Mutations in a helical minibinder against FliW

The starting design was a 71-residue minibinder modelled against the bacterial flagellar assembly factor FliW, which it met with two helices.

Target sequence: MSWTSLTGGGRKNSRAGSPATVLPEAEDVEAATQRHAIVSTTRFGDLEIDQERVITMTAPFWGFPGSTRFFLQSHSGNSPLMWLQSIDDPALAFVVVPPAVIDREFKPPITGPVRKELGIDRDGDLDVLVILTVPAGRPREMTANLLAPVVINVRKRLAKQVLLDPVQYDPCWPVFG

Starting design: MLSLKELKIILKRDILEYHLEEVKNNSGKYSAAAKKEQLEIYEEMVEEFKKEGVDEEELQEILKEMKKYLK

Backbone model:
């Protein structure tokens, strides 16, 4: 399960005042500043995000053509519940989970063209997330979109929402069975 | 590290916490009837999740907070 590497896993600037690394000269400080960006989000406020953790969509999500850069934010510590938060639109985030916590038998075929588009060269590069939908006022009616999973190259940080066969895959799979 | 069973338990708790935030953000728009209906649904979900292994103290704390917005 590779999803934990997407939400973190490298060292981050945990506190101001971690200067143990060799600090570069003034011009190198500007380059280092560009590696961390402040991202405005409606749900989380302003967050400092390591640019190396940005996930880039090879094609925009349907209905959101201006949002191609995202990061994953865990709900809590070891939670499988995550937010795929747009960097480009503070109000846009998808609630996502690894499919195994919804349906252990969900094993979508990831085609050669999709693998090529995402630069997936080895099985360890591939991960899949599914988007949850929560109807307002209907908490029991939460569903997972198994028709259009988010396929991710975890090493290259590239992703695409992939449309599967609607005869075989349910866009509204019940989370609470 | 965590088993699938443990992850599903965490998921259930965290989904309820997600719903708590939705209630906090949106309950001002709810009718009194809708608030009552939603609280009944969450009470049933808490009982069900307790039977499925989610920690009862955590569930009751979430429900207590929801009641502040749904009463």
């Amino acid at each position: 399960m590779s999803w934990t590497s997407l939400t973190g896993g490298g060292r981050k600037n945990s506190r101001a005042g971690s200067p143990a690394t060799v600090l570069p000269e003034a011009e190198d400080v500007e380059a280092a500043t560009q590696r961390h960006a402040i991202v405005s989000t409606t749900r989380f406020g302003d967050l400092e995000i390591d640019q190396e953790r940005v996930i880039t969509m090879t094609a925009p999500f349907w209905g959101f053509p201006g949002s191609t850069r995202f990061f994953l934010q865990s709900h809590s510590g070891n939670s499988p519940l995550m937010w795929l938060q747009s960097i480009d639109d503070p109000a846009l985030a998808f609630v996502v989970v690894p499919p195994a916590v919804i349906d252990r038998e969900f094993k979508p075929p990831i085609t050669g063209p999709v693998r090529k588009e995402l630069g997936i060269d080895r099985d360890g590069d591939l991960d899949v997330l599914v988007i949850l939908t929560v109807p307002a006022g209907r908490p029991r009616e939460m569903t997972a979109n198994l028709l259009a999973p988010v396929v991710i190259n975890v090493r290259k940080r590239l992703a695409k929402q992939v449309l599967l066969d609607p005869v075989q895959y349910d866009p509204c799979w019940p989370v609470f069975g | 590290m965590l088993s699938l069973k443990e992850l599903k338990i965490i998921l259930k708790r965290d989904i309820l916490e997600y719903h708590l935030e939705e209630v906090k953000n949106n309950s001002g728009k709810y009718s009194a009837a809708a608030k009552k209906e939603q609280l009944e649904i969450y009470e049933e979900m808490v009982e069900e999740f307790k039977k499925e292994g989610v920690d009862e103290e955590e569930l009751q704390e979430i429900l207590k907070e929801m009641k502040k917005y749904l009463k």

Along the binder's first helix, Leu4, Leu7 and Leu11 covered a patch around target Pro80 and Val101, Asp14 and Glu17 hydrogen-bonded to target Ser79 and His75, and Ile15, Tyr18 and His19 lay over the area around target Met142. The second helix rested against target Pro139, Arg140 and Phe176. All structures and outcomes here were computed, and none was measured. Each mutant was compared with the baseline, the best design up to that point.

The first mutant combined E44Q and F49L in the second helix, where Glu44 grazed target Arg140 and Phe49 lay against target Phe176. It ranked far worse. Neither new side chain held a contact, and the pose shifted, bringing the first helix onto target Phe176. Leucine may have been too small to replace the aromatic ring, though the mutations were not separated.

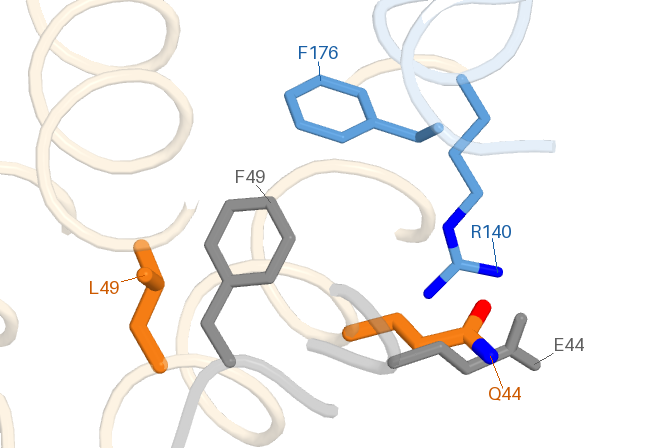
E44Q and F49L beside target Arg140 and Phe176, with old side chains in gray, new ones in orange and target residues in blue. Dashes in these pictures mark polar contacts in a single prediction; the discussion ignores those that don't recur across predictions.

L7I, L11M and D14S changed the first helix. Leu7 had touched target Pro80, Leu11 target Pro80, Leu81 and Val101, and Asp14 target His75, Ser79 and Leu81. The calculation strongly disfavored this mutant. Ile7 moved to target Val101, Met11 added target Val97, and Ser14 kept the hydrogen bond to target Ser79 but lost His75. Binder Leu2 and Leu4 also lost contacts, suggesting that the start of the helix sat less snugly.

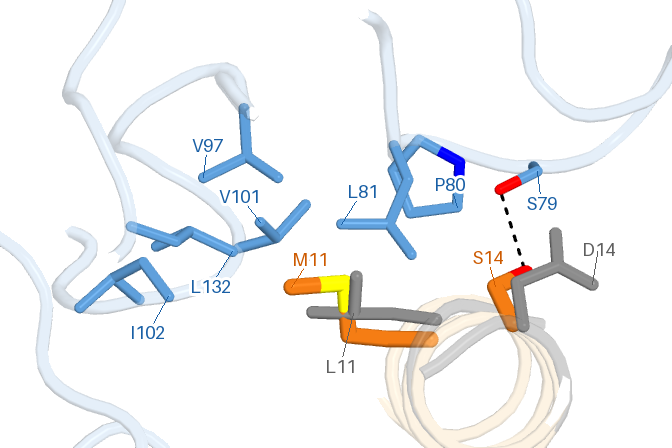
L11M and D14S with target Ser79, Pro80, Leu81, Val97 and Val101.

L2T and R13E replaced a loop leucine resting on target Asn78 and an arginine that brushed target Ser76. Predicted binding was greatly reduced. Neither replacement kept a steady contact. Such small losses do not readily explain the drop, and the charge reversal may have contributed.

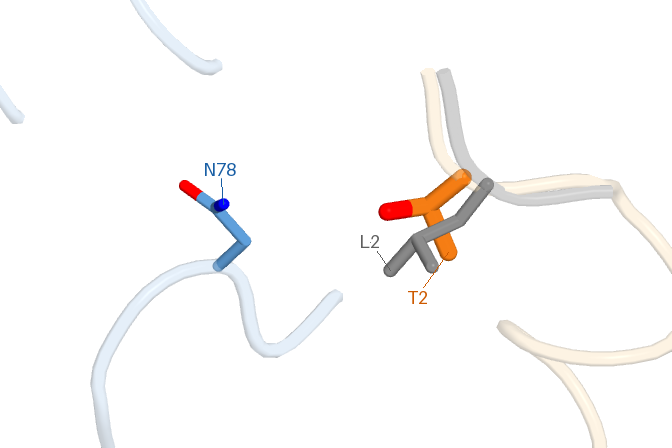
L2T beside target Asn78.

In the next mutant, I10P removed a side chain lying on target Ser79 and Pro80, and Y42E one lying on target Pro139. The result was far inferior by the score. Binder Pro10 only skimmed target Pro80, Glu42 made no lasting contact, and the pose shifted. Proline lacks the backbone hydrogen a helix needs, so distortion was a plausible cause, alongside the lost aromatic contact.

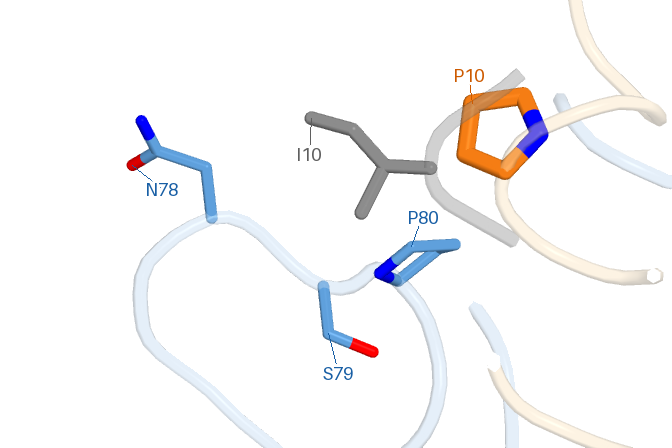
I10P with target Asn78, Ser79 and Pro80.

K8A and I15P altered Lys8, which leaned on target Val101, and Ile15, which met target Met142 and Phe176. This mutant ranked much worse. It could not be placed reliably on the target, so its contacts were unknown. A proline in the middle of the main binding helix was the likelier cause.

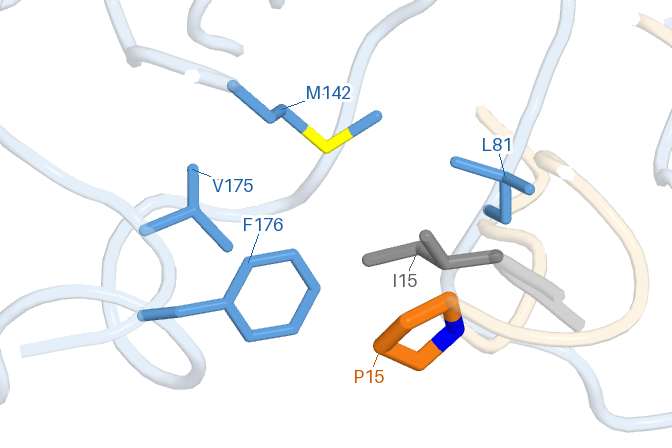
I15P overlaid on the baseline's pose, with target Leu81, Met142, Val175 and Phe176.

D14G, Y42F and E44G were made together. Asp14 had bonded to target Ser79, Tyr42 had touched target Pro139, and Glu44 had been at the edge of target Arg140. Predicted binding fell sharply. Gly14 hardly reached the target, while Phe42 and Gly44 had no stable partners. The lost hydrogen bond and the flexibility of two glycines in helices could both have mattered.

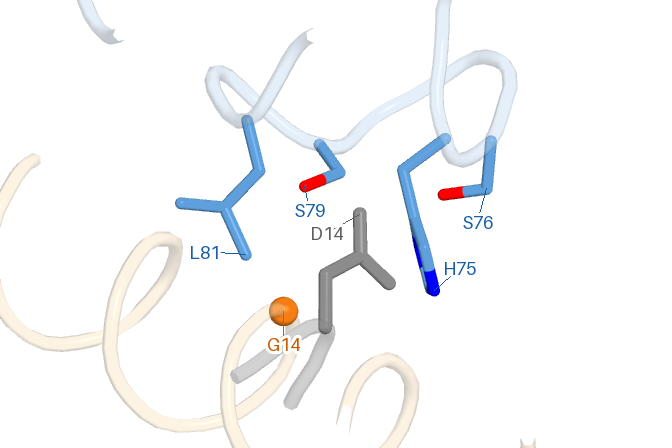
D14G with target His75, Ser76, Ser79 and Leu81.

Another mutant carried D14E, E37R and F49M. Asp14 sat among target His75, Ser79 and Leu81, Glu37 had no regular partner, and Phe49 contacted target Phe176. It was heavily disfavored by the calculation. Arg37 stayed free and Met49 still reached target Phe176. The longer Glu14 bonded to target His75 and Ser76 instead of Ser79, while binder Glu17 lost its own bond to that histidine. The two acids may have competed, which would make length important here as well as charge.

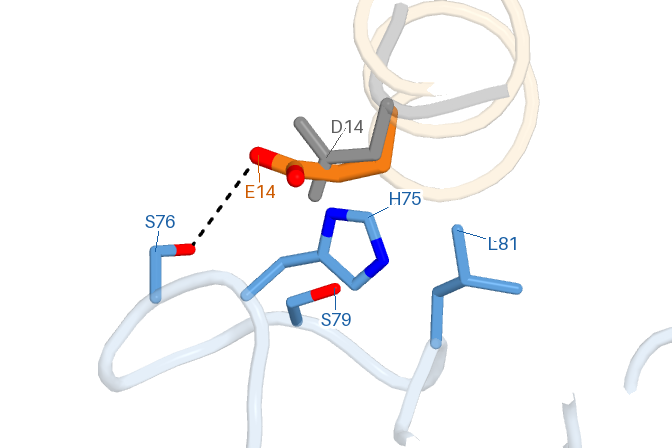
D14E with target His75, Ser76, Ser79 and Leu81.

K8Y, E37W and M45Y introduced aromatic rings. Lys8 had touched target Val101, Glu37 nothing consistently, and Met45 target Pro139, Arg140 and Phe176. The mutant ranked far below the baseline, and the modelling found no trustworthy pose. A rigid tyrosine may not have fitted where flexible methionine did, but the cause remained uncertain.

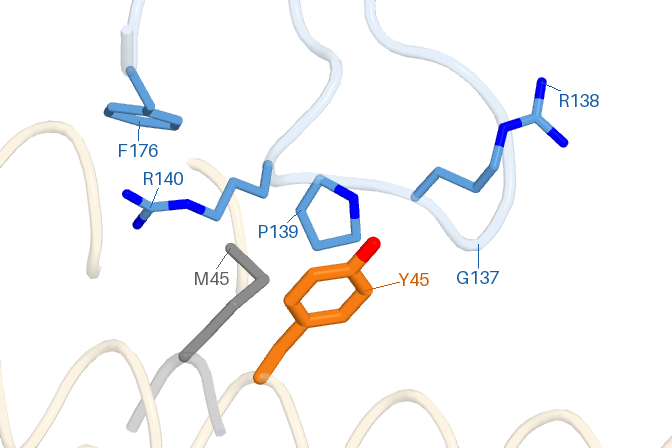
M45Y with target Pro139, Arg140 and Phe176.

H19W and I41E changed two residues that touched target Pro139, with His19 also reaching target Val134. Predicted binding was essentially unchanged. Trp19 kept only the proline contact, and Glu41 lay loosely near target Arg138 and Arg140. Binder Tyr42 and Met45 also came off target Pro139. Both positions appeared tolerant, unless the mutations offset each other.

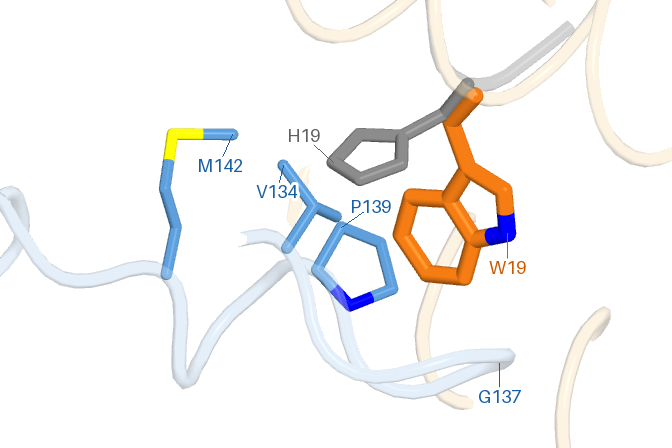
H19W with target Val134, Gly137, Pro139 and Met142.

H19Q was paired with F49L, replacing the histidine on target Val134 and Pro139 and the phenylalanine on target Phe176. The pair was inferior by the score. Gln19 kept target Pro139 and bonded to the backbone of target Gly137, but Leu49 again lost its partner. As in the earlier F49L mutant, binder Leu2 and Leu11 left target Asn78 and Pro80, hinting that Phe49 helped position the whole binder.

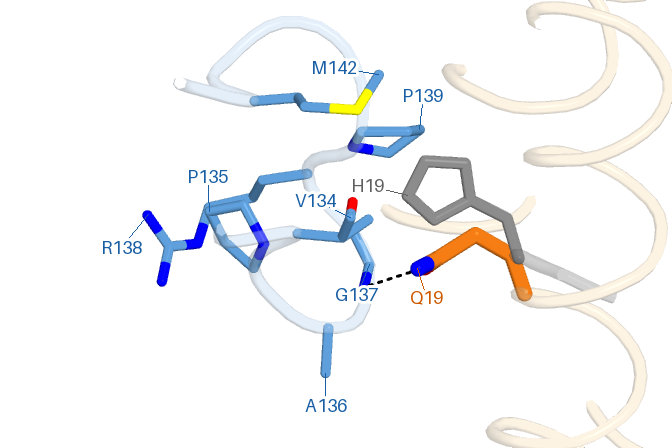
H19Q with target Val134, Gly137 and Pro139.

L11N, D14S and E37D involved the leucine among target Pro80, Leu81 and Val101, the aspartate bonded to target Ser79, and the unpartnered Glu37. Predicted binding was much reduced, and no dependable pose emerged. A polar amide probably suited that hydrophobic patch poorly, although D14S had also appeared in an earlier disfavored mutant.

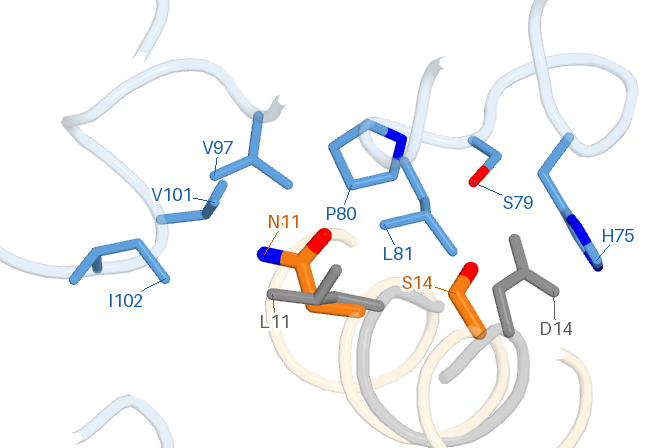
L11N and D14S overlaid on the baseline's pose, with target His75, Ser79, Pro80, Leu81 and Val101.

L7Q and I15L replaced Leu7, on target Pro80, and Ile15, on target Met142 and Phe176. The mutant ranked about level with the baseline, which was retained. Gln7 turned to target Val101 and Leu15 added target Leu81, while the salt bridge from binder Glu22 to target Arg43 disappeared. Gains and losses may have cancelled.

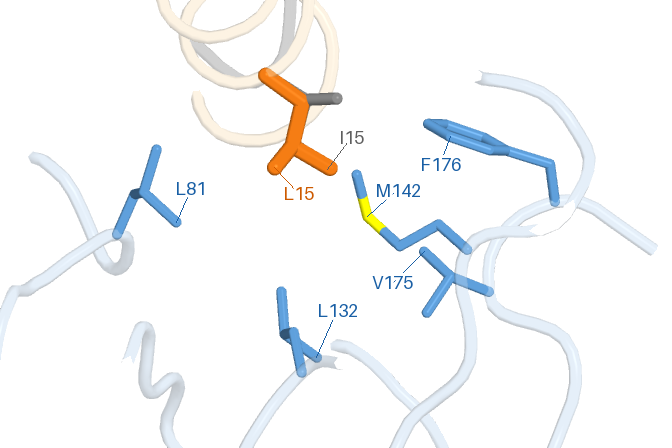
I15L with target Leu81, Leu132, Met142 and Phe176.

K8Q, H19F and Y30F came next. Lys8 had rested on target Val101 and His19 on target Val134 and Pro139, while Tyr30, in a loop, had no steady contact. The calculation favored this mutant, and it became the baseline with all three mutations. Gln8 stayed on target Val101 and added a hydrogen bond to its backbone. Phe19 kept the histidine's partners and also reached target Met142 and Phe176, and Phe30 settled against target Gly137. A nonpolar ring plausibly filled the hydrophobic site better than histidine, but no mutation could be credited alone.

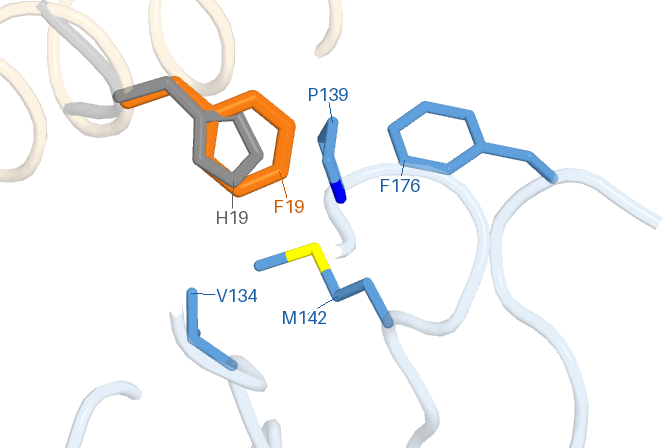
H19F with target Val134, Pro139, Met142 and Phe176.

I15L was then combined with I41T. In the new baseline, Ile15 touched target Leu81, Met142 and Phe176, and Ile41 touched target Pro139. Predicted binding was improved, and both mutations were carried forward. Leu15 kept the same partners, Thr41 only grazed target Pro139 and Arg140, and binder Phe30 gained target Ala136. The contacts explained little of this. Leucine's greater preference for helices may have helped, though I15L had brought no net gain alongside L7Q.

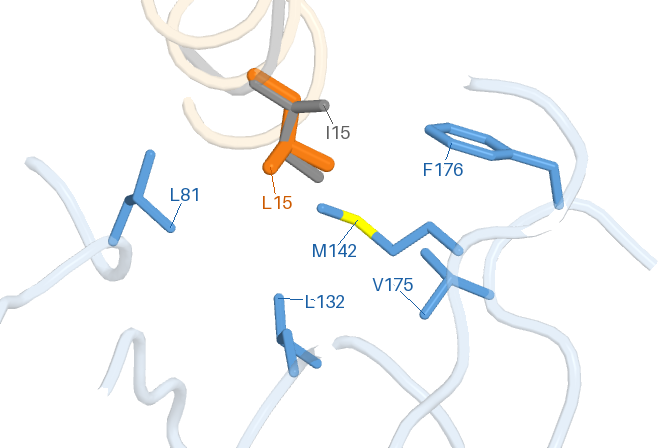
I15L among target Leu81, Met142, Val175 and Phe176.

E48L and F49N replaced the glutamate salt-bridged to target Arg140 and the ring against target Phe176. This mutant was far inferior by the score. Both contacts vanished, and binder Phe30 left target Ala136. Leucine could not pair with a charge and asparagine offered little hydrophobic surface, which probably loosened this end of the second helix.

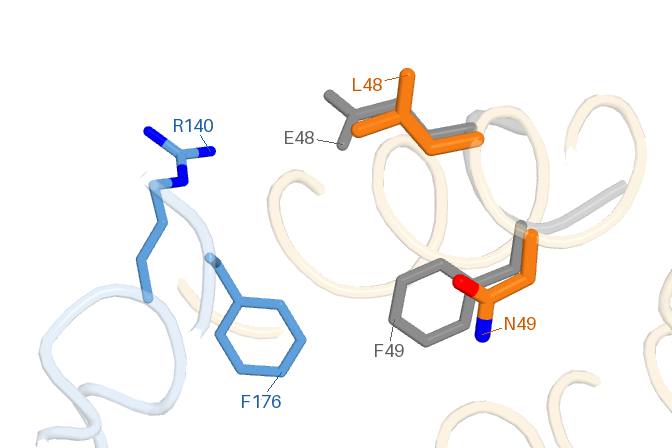
E48L and F49N beside target Arg140 and Phe176.

L4F, L15M and F49G affected Leu4, on target Ala100, Val101 and Arg104; Leu15, on target Leu81, Met142 and Phe176; and Phe49, also on that phenylalanine. The mutant ranked worse. Phe4 retained only target Arg104, Met15 lost target Leu81, and Gly49 held nothing. New hydrogen bonds from binder Arg13 and Asp14 to target Ser76 apparently did not make up for the thinner hydrophobic contact.

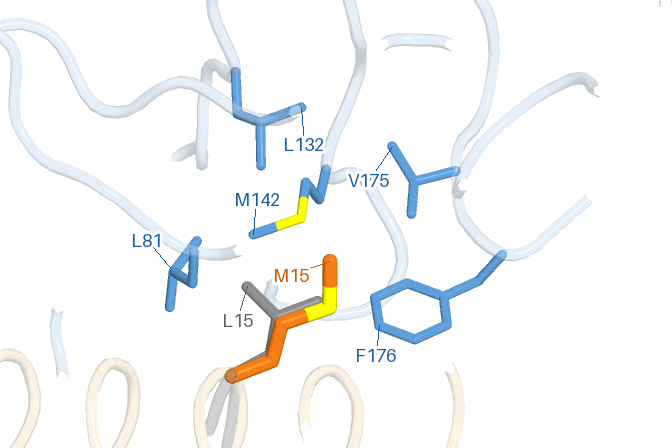
L15M with target Leu81, Leu132, Met142 and Phe176.

L7I, I10K and M45Q changed Leu7, on target Pro80; Ile10, on target Ser79 and Pro80; and Met45, on target Pro139, Arg140 and Phe176. The calculation disfavored them by a wide margin. Ile7 added target Val101 and Lys10 bonded to target Ser76, but Gln45 kept only a slight touch on the methionine's partners. Binder Tyr18 also left target Val95 and Met142. Lost hydrophobic packing may again have outweighed a new polar contact.

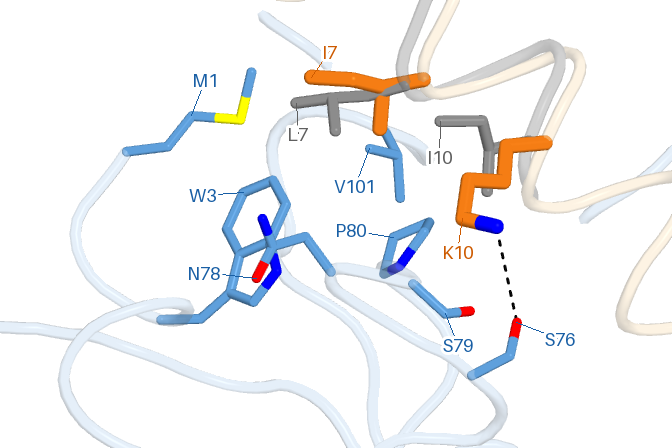
I10K and L7I with target Ser76, Asn78, Ser79, Pro80 and Val101.

The best design overall carried K8Q, I15L, H19F, Y30F and I41T. It ranked better than the start, and its interface was predicted with confidence.

Final design: MLSLKELQIILKRDLLEYFLEEVKNNSGKFSAAAKKEQLETYEEMVEEFKKEGVDEEELQEILKEMKKYLK

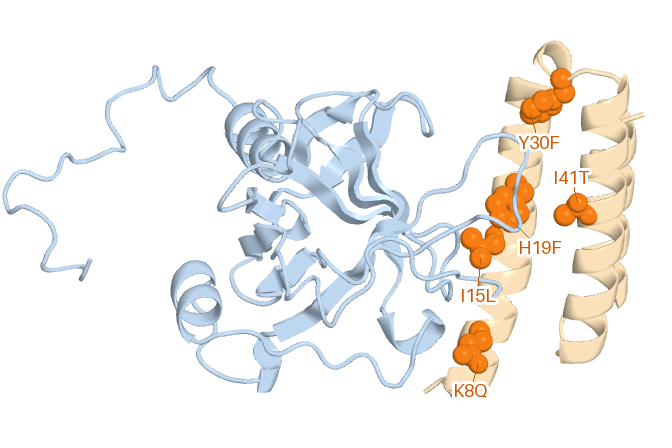
The final complex, with the target in pale blue, the binder in pale orange and side chains that differ from the start as orange spheres.

The predictions favored a hydrophobic face along the binder's first helix, although every inference came from combined mutations. Leu4, Ile10 and Leu11 covered the target surface running from Pro80 and Leu81 to Val101, with Gln8 bonding to the target backbone. Leu15, Tyr18 and Phe19 surrounded target Met142, and Phe30 lay on target Ala136 and Gly137. On the second helix, the calculation preferred flexible, nonpolar Met45 and aromatic Phe49 against target Phe176. Acids suited the polar margins: short Asp14 at target Ser79, Glu17 at target His75 and Glu48 at target Arg140. Binder positions 7 and 41 could accept some polar side chains.

Every mutant that replaced binder Leu11, Asp14, Met45 or Phe49 ranked worse, as did those that put proline or glycine into a helix. The predictions argued against those changes, and against giving up hydrophobic contact for an extra hydrogen bond.